Interviewer: One tyrosine on a strand of this target is met by both chains of the antibody. What are we looking at?

Designer: A KTSC domain-containing protein from Thermomonosporaceae, with an antibody Fv. The structures and binding effects here may be plausible, but all are computed, not measured.

Interviewer: The target sequence is: MVLTPISSSHLLAAGYDSTTRTLSVQFKGGEIYQYFEVPGSIYEEMVRAQPHPWSAVNRTLRAGYAYRRLS

The starting Fv is: VH: QVQLVQSGAEVKKPGSSVKVSCKASGGTFYDYAVSWVRQAPGQGLEWMGGIFPKLGRINYAQKFQGRVTITADESTSTAYMELSSLRSEDTAVYYCARTSDPDDDDPSQQYSGFAIWGQGTTVTVSS VL: QSALTQPASVSASPGQSITISCTGTSSDIGGGYLVSWYQQHPGKAPKLLIFDDSKRPSGVSHRFSGSKSGNTASLTISGLQAEDEADYYCASAVSPNTWVFGTGTKVTVL

In silico complex, binder last:
């Protein structure tokens, strides 16, 4: 999955793999988190919400999903 | 402050079904994943499955696939777990629990875990 | 899915420190899934002690700390008190949006 730079006070980059339905976000500290079984509309909402993409979706992801930390 | 209030104790015969409810008081389940966890007498905790009503996601532990059905009713802020084809080894306390509590957290930080638990529902399966 | 492995029991005297291990695999704990820890007194629902490997919810004593290395997470209880006598469970996701608990550890305060 390719992470694309995103305008945000919290994130460096984000990416979405529609085949695996996996959302990846990279925070300013460098940590990468993955969320699984995520609808593509969540990633679309992040992109539309720039410069506040994390504010738009973080409550849904943090309240509803398990996640994996890669870095 | 949200509380999870579960339905009362049940005594069931083998082969029957049980449906346990879990109502959010002072909040809602719609925006949060709700999990079901059971504990047989003298045994450990066992995750059964969960539901995230906002996005319609339901996941089951493989052991219970085909016997457990988890649903939610948005209008009453209530989640349900139904276990069918009951056996004596299904005798346990059944808990509902809500994952992570973003109300206490910085939105830039990642938080996990089952932060809020119901009081438990004892289900006894006996002939 | 496999339960995470914990020692069955640990005991120590008041004021001592204990550490409870929770061992998974490179596919769960070792693969980046985050660990949480729970305390359970007899007849009570579990209580969250640690989330995201090492973070404490508000209201949880600083005597509880969590860490993780490789495939093993650890809960440390320092300054052991009588009220710490309970069962302790770890938990982790083991695949997308599915979870397992550890086998559980009974802590006895001597």

With each chain numbered sequentially, HC for heavy and LC for light, how do they meet?

Designer: That tyrosine is target Tyr67, shared by CDR-H3 and the LC loops. CDR-H1 and CDR-H2 cover the target from Thr60 to Tyr65, while the LC also reaches its Phe36, Glu37 and Arg69. Each round edits the reference, meaning the best design so far.

Interviewer: What comes of HC glutamine 110 to valine with LC aspartate 52 to tyrosine?

Designer: The predicted effect is strongly negative. HC Gln110, in CDR-H3, lies against target Tyr33 and Tyr67 and hydrogen-bonds to Tyr35; the shorter valine meets only Arg62. In CDR-L2, a hydrogen bond to target Tyr67 becomes simple contact. Either polar loss could matter.

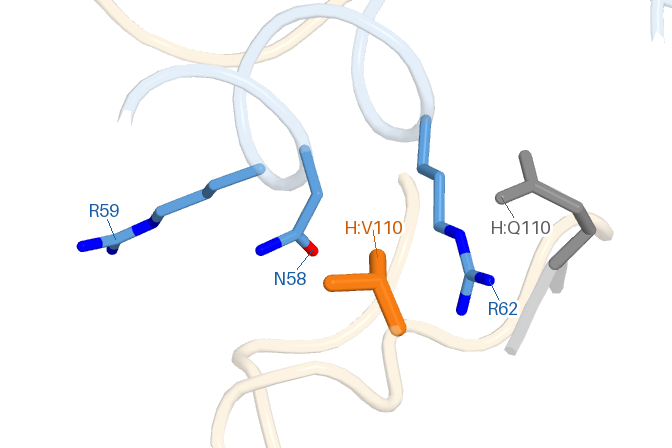
HC glutamine 110 to valine near target Asn58, Arg59 and Arg62, with the old binder laid onto the new pose (old side chain gray, new orange, target blue). Each close-up shows one of several predicted models, with close polar atoms joined by dashes; some don't hold up in repeat predictions, and the text doesn't count them.

Interviewer: And HC aspartate 31 to glutamate with HC phenylalanine 52 to tyrosine?

Designer: That is a better predicted binder, and it becomes the reference. Position 31, in CDR-H1, only grazes the target either way. The CDR-H2 ring keeps target Thr60 and Gly64 but trades Tyr65 for Ala63, as HC Ala33 loses its backbone bond to Ala63. HC Ser108 gains a hydrogen bond to target Glu31. The loops seem to resettle, and neither edit can be credited alone.

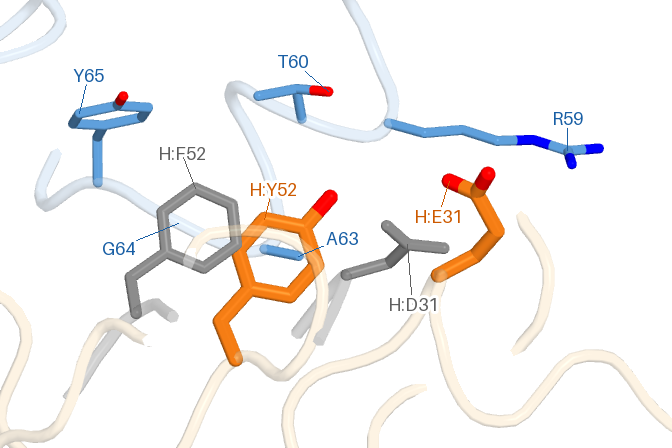
HC phenylalanine 52 to tyrosine and aspartate 31 to glutamate, with target Arg59, Thr60, Ala63, Gly64 and Tyr65.

Interviewer: What about HC tyrosine 32 to histidine with HC proline 107 to tyrosine?

Designer: Together they are predicted to impair binding severely. The CDR-H1 histidine gains contact with target Ala63. At 107, tyrosine retains target His10 and the backbone bond to Trp54 but loses Phe27, and HC Ser108 lets go of target Glu31. Proline's rigidity may help shape CDR-H3, though the histidine could share the blame.

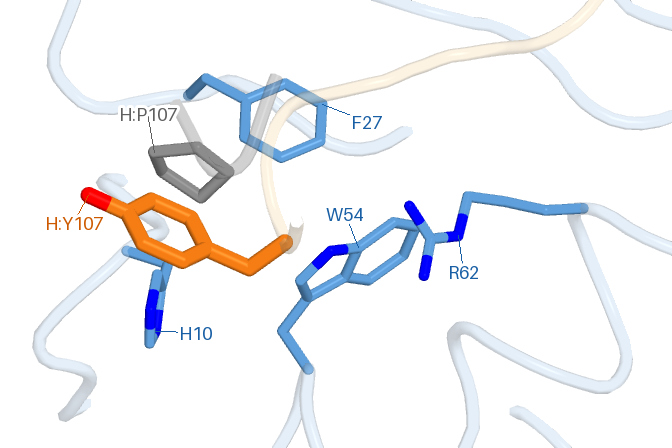
HC proline 107 to tyrosine, with target His10, Phe27, Trp54 and Arg62.

Interviewer: How does HC serine 108 to phenylalanine fare?

Designer: It is predicted to be very damaging. The ring still meets target Phe27 and adds His10, but cannot hydrogen-bond to target Glu31. A small hydroxyl probably suits that carboxylate better than a bulky hydrophobic group.

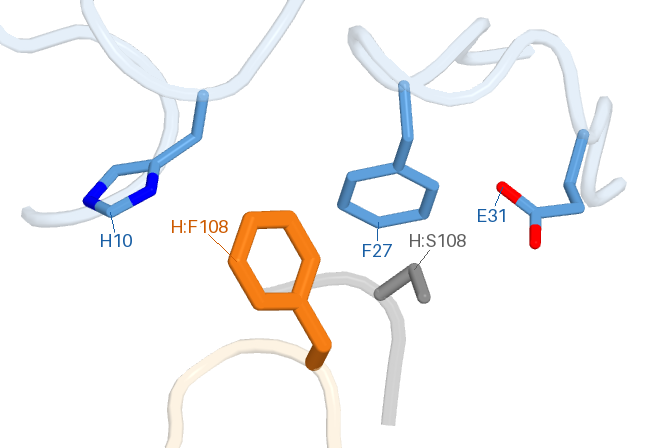
HC serine 108 to phenylalanine, with target His10, Phe27 and Glu31.

Interviewer: And LC serine 95 to tyrosine?

Designer: This is predicted to be advantageous, so it joins the HC Glu31 and Tyr52 edits in the reference. The CDR-L3 serine only brushes target Ala66. Tyrosine rests against target Phe36 and hydrogen-bonds to Glu37, apparently serving an aromatic and an acidic neighbour at once.

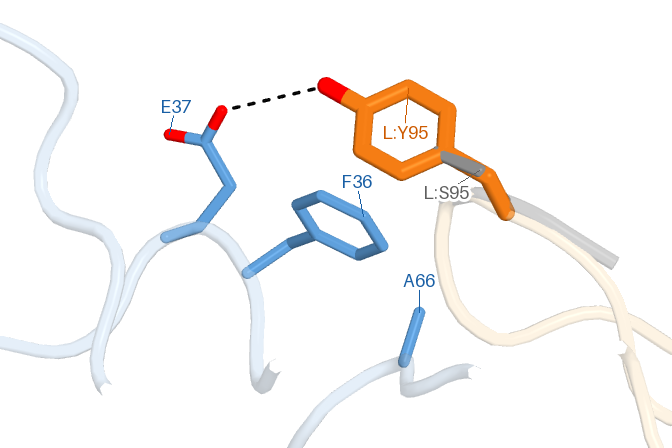
LC serine 95 to tyrosine, with target Phe36, Glu37 and Ala66.

Interviewer: What happens with LC asparagine 97 to aspartate?

Designer: It gives a far poorer predicted binder. The asparagine hydrogen-bonds to the backbone of target Gly64 and touches Tyr65 and Ala66. Aspartate largely withdraws, and LC Tyr95 loses its bond to target Glu37. Replacing an amide donor with a negative charge near that glutamate is the likely problem.

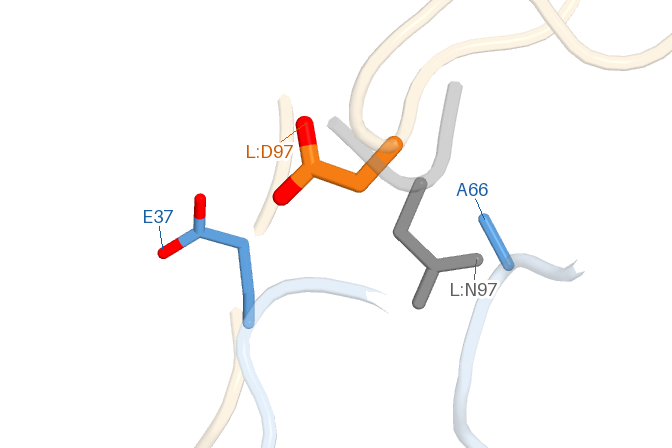
LC asparagine 97 to aspartate near target Glu37 and Ala66, with the old binder laid onto the new pose.

Interviewer: And HC leucine 55 to valine?

Designer: The predicted effect is sharply negative. This CDR-H2 leucine leans on target Tyr65, which valine hardly reaches, and HC Arg57 loses that ring too. The position seems to need a hydrophobic side chain of leucine's length.

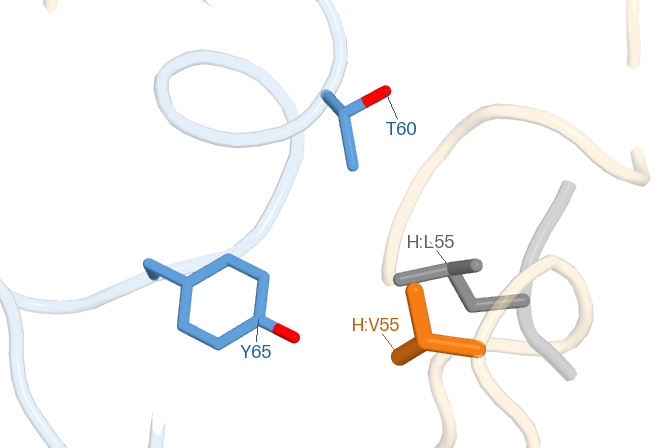
HC leucine 55 to valine, with target Thr60 and Tyr65.

Interviewer: What does HC glutamine 110 to methionine do?

Designer: It is predicted to impair binding greatly. Methionine keeps target Tyr33 and Tyr67, adds Phe27 and Arg62, and makes a backbone bond to Tyr67. But the hydrogen bond to target Tyr35 disappears, as it does with valine. Broader contact apparently cannot replace the amide.

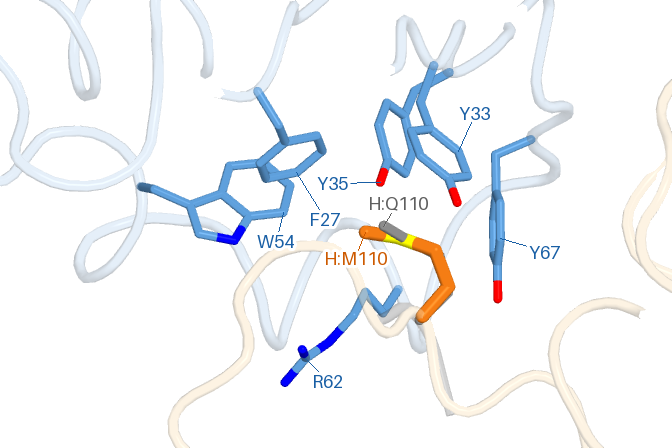
HC glutamine 110 to methionine, with target Phe27, Tyr33, Tyr35, Trp54, Arg62 and Tyr67.

Interviewer: How about LC glycine 32 to aspartate?

Designer: That is predicted to be highly damaging. In CDR-L1, the backbone-to-backbone bond with target Arg69 survives, and aspartate adds contact with Arg68. Farther away, HC Pro107 and Gln109 lose backbone bonds to target Arg62. Perhaps a side chain here shifts the whole fit.

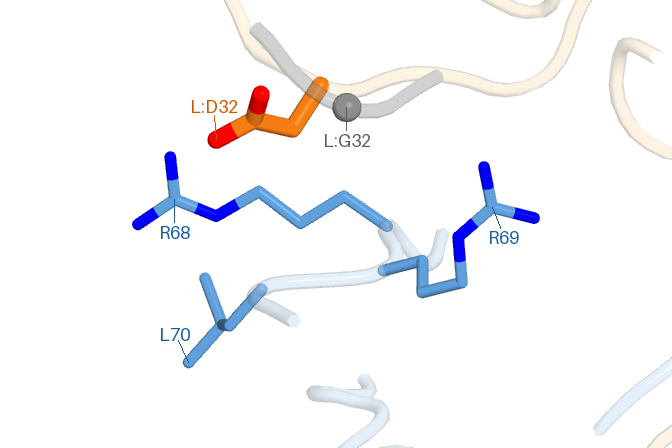
LC glycine 32 to aspartate, with target Arg68, Arg69 and Leu70.

Interviewer: And HC tyrosine 52 to phenylalanine with HC glutamine 110 to arginine?

Designer: The pair makes a much poorer predicted binder. Phenylalanine returns from target Ala63 to Tyr65. Arginine sits among target Phe27, Tyr33 and Tyr67, yet it too misses the Tyr35 bond. That fits a preference for glutamine, although the reversal at 52 may contribute.

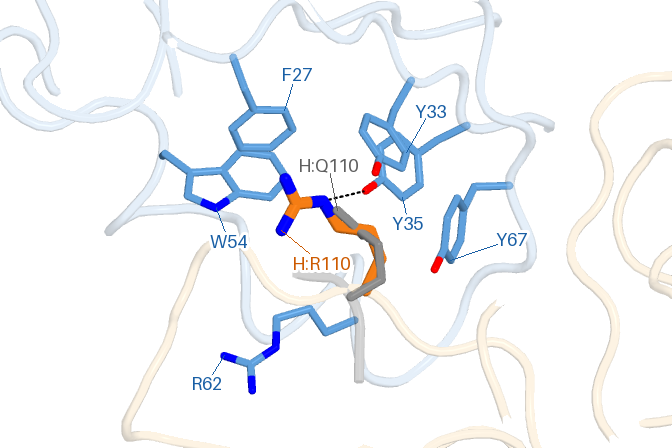
HC glutamine 110 to arginine, with target Phe27, Tyr33, Tyr35, Trp54, Arg62 and Tyr67.

Interviewer: What of HC tyrosine 52 to serine with LC tyrosine 95 to threonine?

Designer: Their predicted effect is heavily negative. Serine gives up target Thr60 and Ala63 and scarcely meets Gly64, while threonine has no consistent target contact. Both retain a hydroxyl, but presumably lack the reach and surface a ring provides.

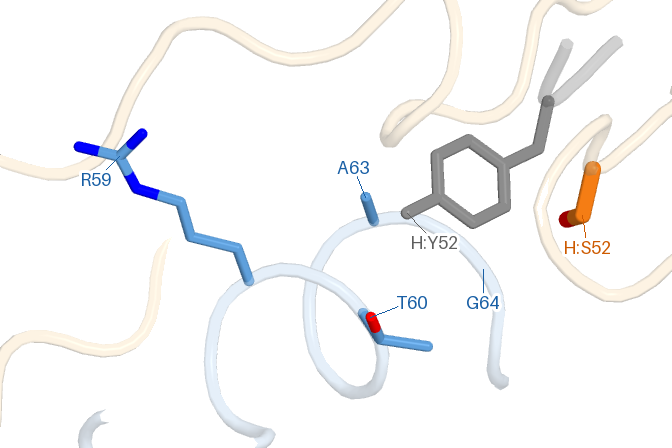
HC tyrosine 52 to serine, with target Arg59, Thr60, Ala63 and Gly64.

Interviewer: And HC tyrosine 111 to aspartate?

Designer: It is predicted to be tolerated, with no real change, so the reference stays. The CDR-H3 tyrosine lies against target Arg62, whereas aspartate just skims it and forms no salt bridge. HC Gln110 picks up contact and a backbone bond with that arginine, possibly offsetting the bonds lost from HC Pro107 and Gln109.

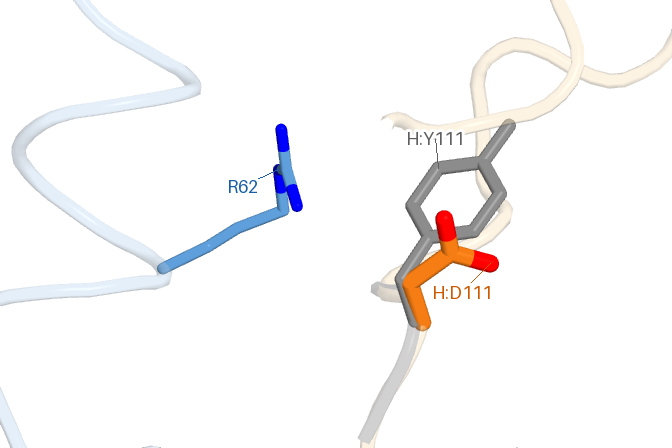
HC tyrosine 111 to aspartate, with target Arg62.

Interviewer: What about LC tyrosine 33 to leucine with LC tyrosine 95 to valine?

Designer: These are predicted to impair binding badly. The CDR-L1 tyrosine spans target Phe36, Tyr67 and Arg68; leucine holds only Arg68. Valine keeps target Phe36 but cannot hydrogen-bond to Glu37. Aliphatic groups seem inadequate here, though the two effects cannot be separated.

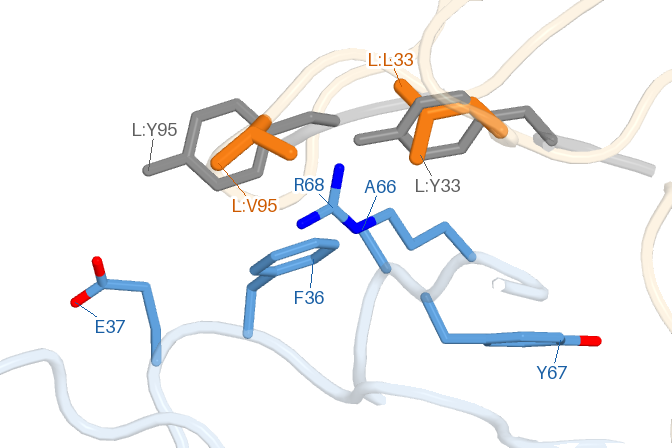
LC tyrosine 33 to leucine and tyrosine 95 to valine, with target Phe36, Glu37, Ala66, Tyr67 and Arg68.

Interviewer: And HC leucine 55 to arginine with LC tyrosine 95 to arginine?

Designer: The result is a far poorer predicted binder. HC Arg55 leaves target Tyr65 for Ile42. LC Arg95 finds no stable partner, even with target Glu37 nearby. Long, charged side chains apparently reproduce neither original fit.

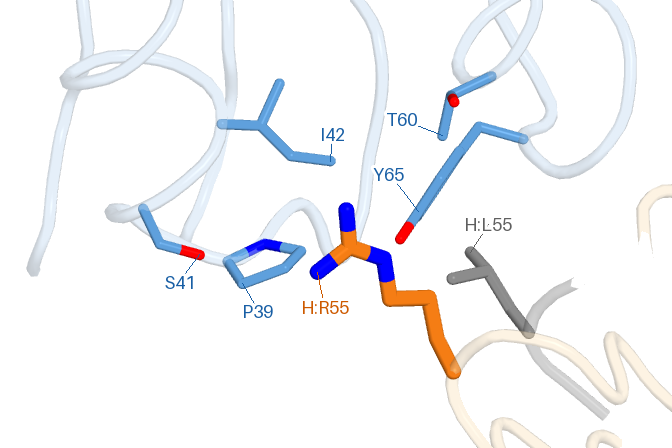
HC leucine 55 to arginine, with target Pro39, Ser41, Ile42, Thr60 and Tyr65.

Interviewer: How does LC glycine 32 to tryptophan turn out?

Designer: The prediction is that it is severely damaging. Tryptophan keeps the backbone bond with target Arg69 and adds Arg68 and Leu70, but LC Asn97 loses target Gly64 and Tyr65. Since aspartate also fares badly, glycine's small size or backbone freedom is probably what counts.

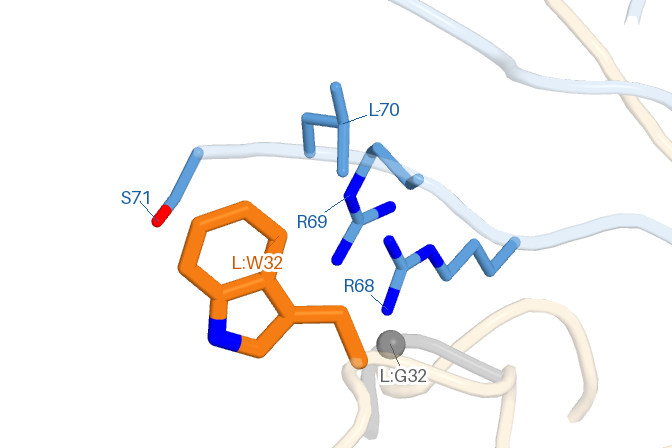
LC glycine 32 to tryptophan, with target Arg68, Arg69, Leu70 and Ser71.

Interviewer: And LC leucine 34 to phenylalanine?

Designer: Its predicted effect is negative. The CDR-L1 leucine makes only light contact, while phenylalanine presses against target Tyr33, Tyr67, Arg68 and Arg69. However, the salt bridge from LC Asp53 to target Arg69 goes, along with the bond from LC Tyr95 to target Glu37. Added bulk seems to displace more useful polar contacts.

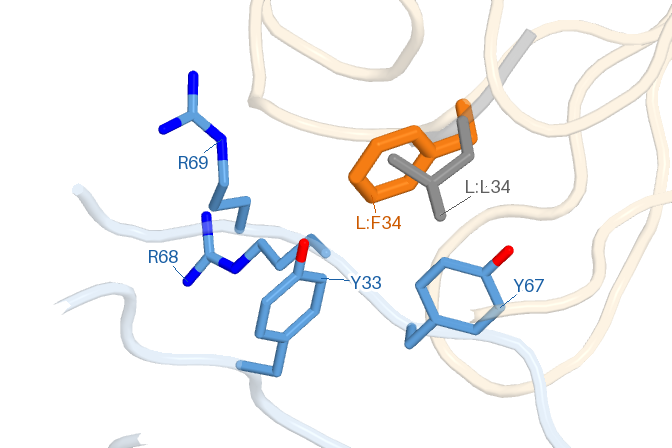
LC leucine 34 to phenylalanine, with target Tyr33, Tyr67, Arg68 and Arg69.

Interviewer: What about LC tyrosine 33 to phenylalanine?

Designer: This one is a poorer predicted binder. The ring still touches target Phe36, Tyr67 and Arg68, so the contacts don't explain why removing the hydroxyl matters.

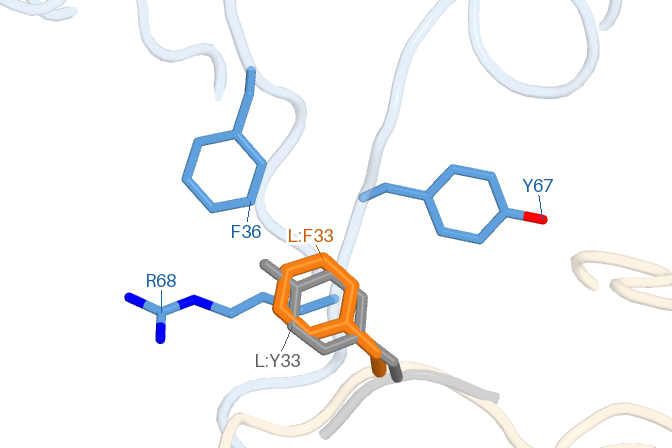
LC tyrosine 33 to phenylalanine, with target Phe36, Tyr67 and Arg68.

Interviewer: And LC proline 96 to phenylalanine?

Designer: It is predicted to impair binding. Both residues merely graze target Ala66, so contacts offer no explanation. Proline may steady CDR-L3 between LC Tyr95 and Asn97.

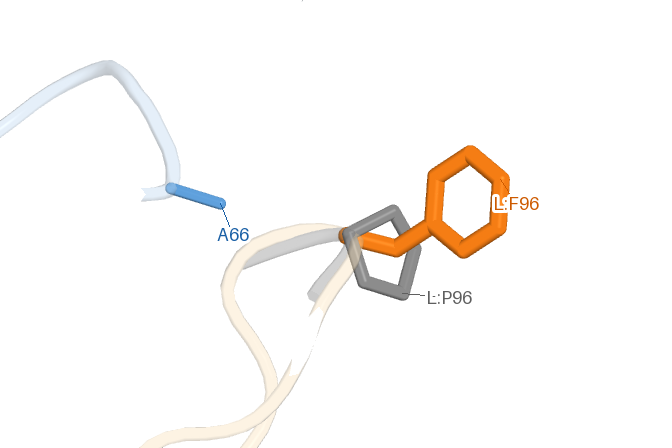
LC proline 96 to phenylalanine, with target Ala66.

Interviewer: Which design comes out best overall?

Designer: The one carrying HC aspartate 31 to glutamate, HC phenylalanine 52 to tyrosine and LC serine 95 to tyrosine. It is a far better predicted binder than the start, with a confidently modelled interface.

Its sequence is: VH: QVQLVQSGAEVKKPGSSVKVSCKASGGTFYEYAVSWVRQAPGQGLEWMGGIYPKLGRINYAQKFQGRVTITADESTSTAYMELSSLRSEDTAVYYCARTSDPDDDDPSQQYSGFAIWGQGTTVTVSS VL: QSALTQPASVSASPGQSITISCTGTSSDIGGGYLVSWYQQHPGKAPKLLIFDDSKRPSGVSHRFSGSKSGNTASLTISGLQAEDEADYYCASAVYPNTWVFGTGTKVTVL

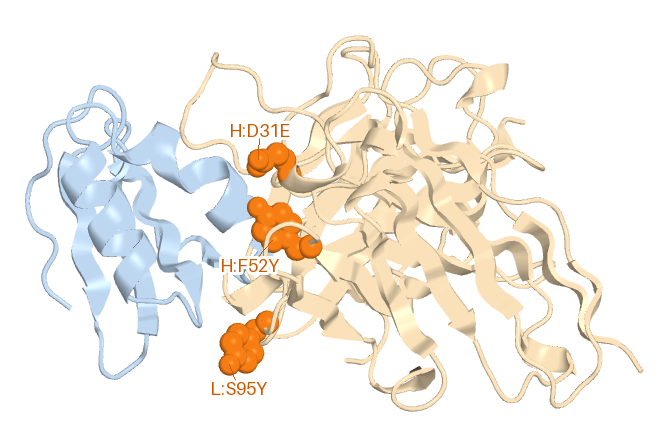
The final complex, target pale blue and binder pale orange, with side chains that differ from the start as orange spheres.

Interviewer: So what does this target want from a binder?

Designer: The predictions favor ring contacts combined with well-placed hydrogen bonds. On the LC, that means Tyr95 against target Phe36 and Glu37, Tyr33 across target Phe36, Tyr67 and Arg68, and a neutral Asn97 at the backbone of target Gly64. LC Gly32 and Asp53 hold target Arg69, through backbone and charge respectively.

On the HC, they favor Gln110 for its bond to target Tyr35, a small polar Ser108 beside target Glu31, and Leu55 on target Tyr65. HC Tyr52 over target Thr60, Ala63 and Gly64 also belongs, although it is only ever changed alongside another edit. HC 111 looks more permissive, and the prolines at HC 107 and LC 96 seem worth keeping.

They argue against a side chain at LC 32, extra bulk at LC 34, a negative charge at LC 97, and trading a hydrogen bond for more hydrophobic contact.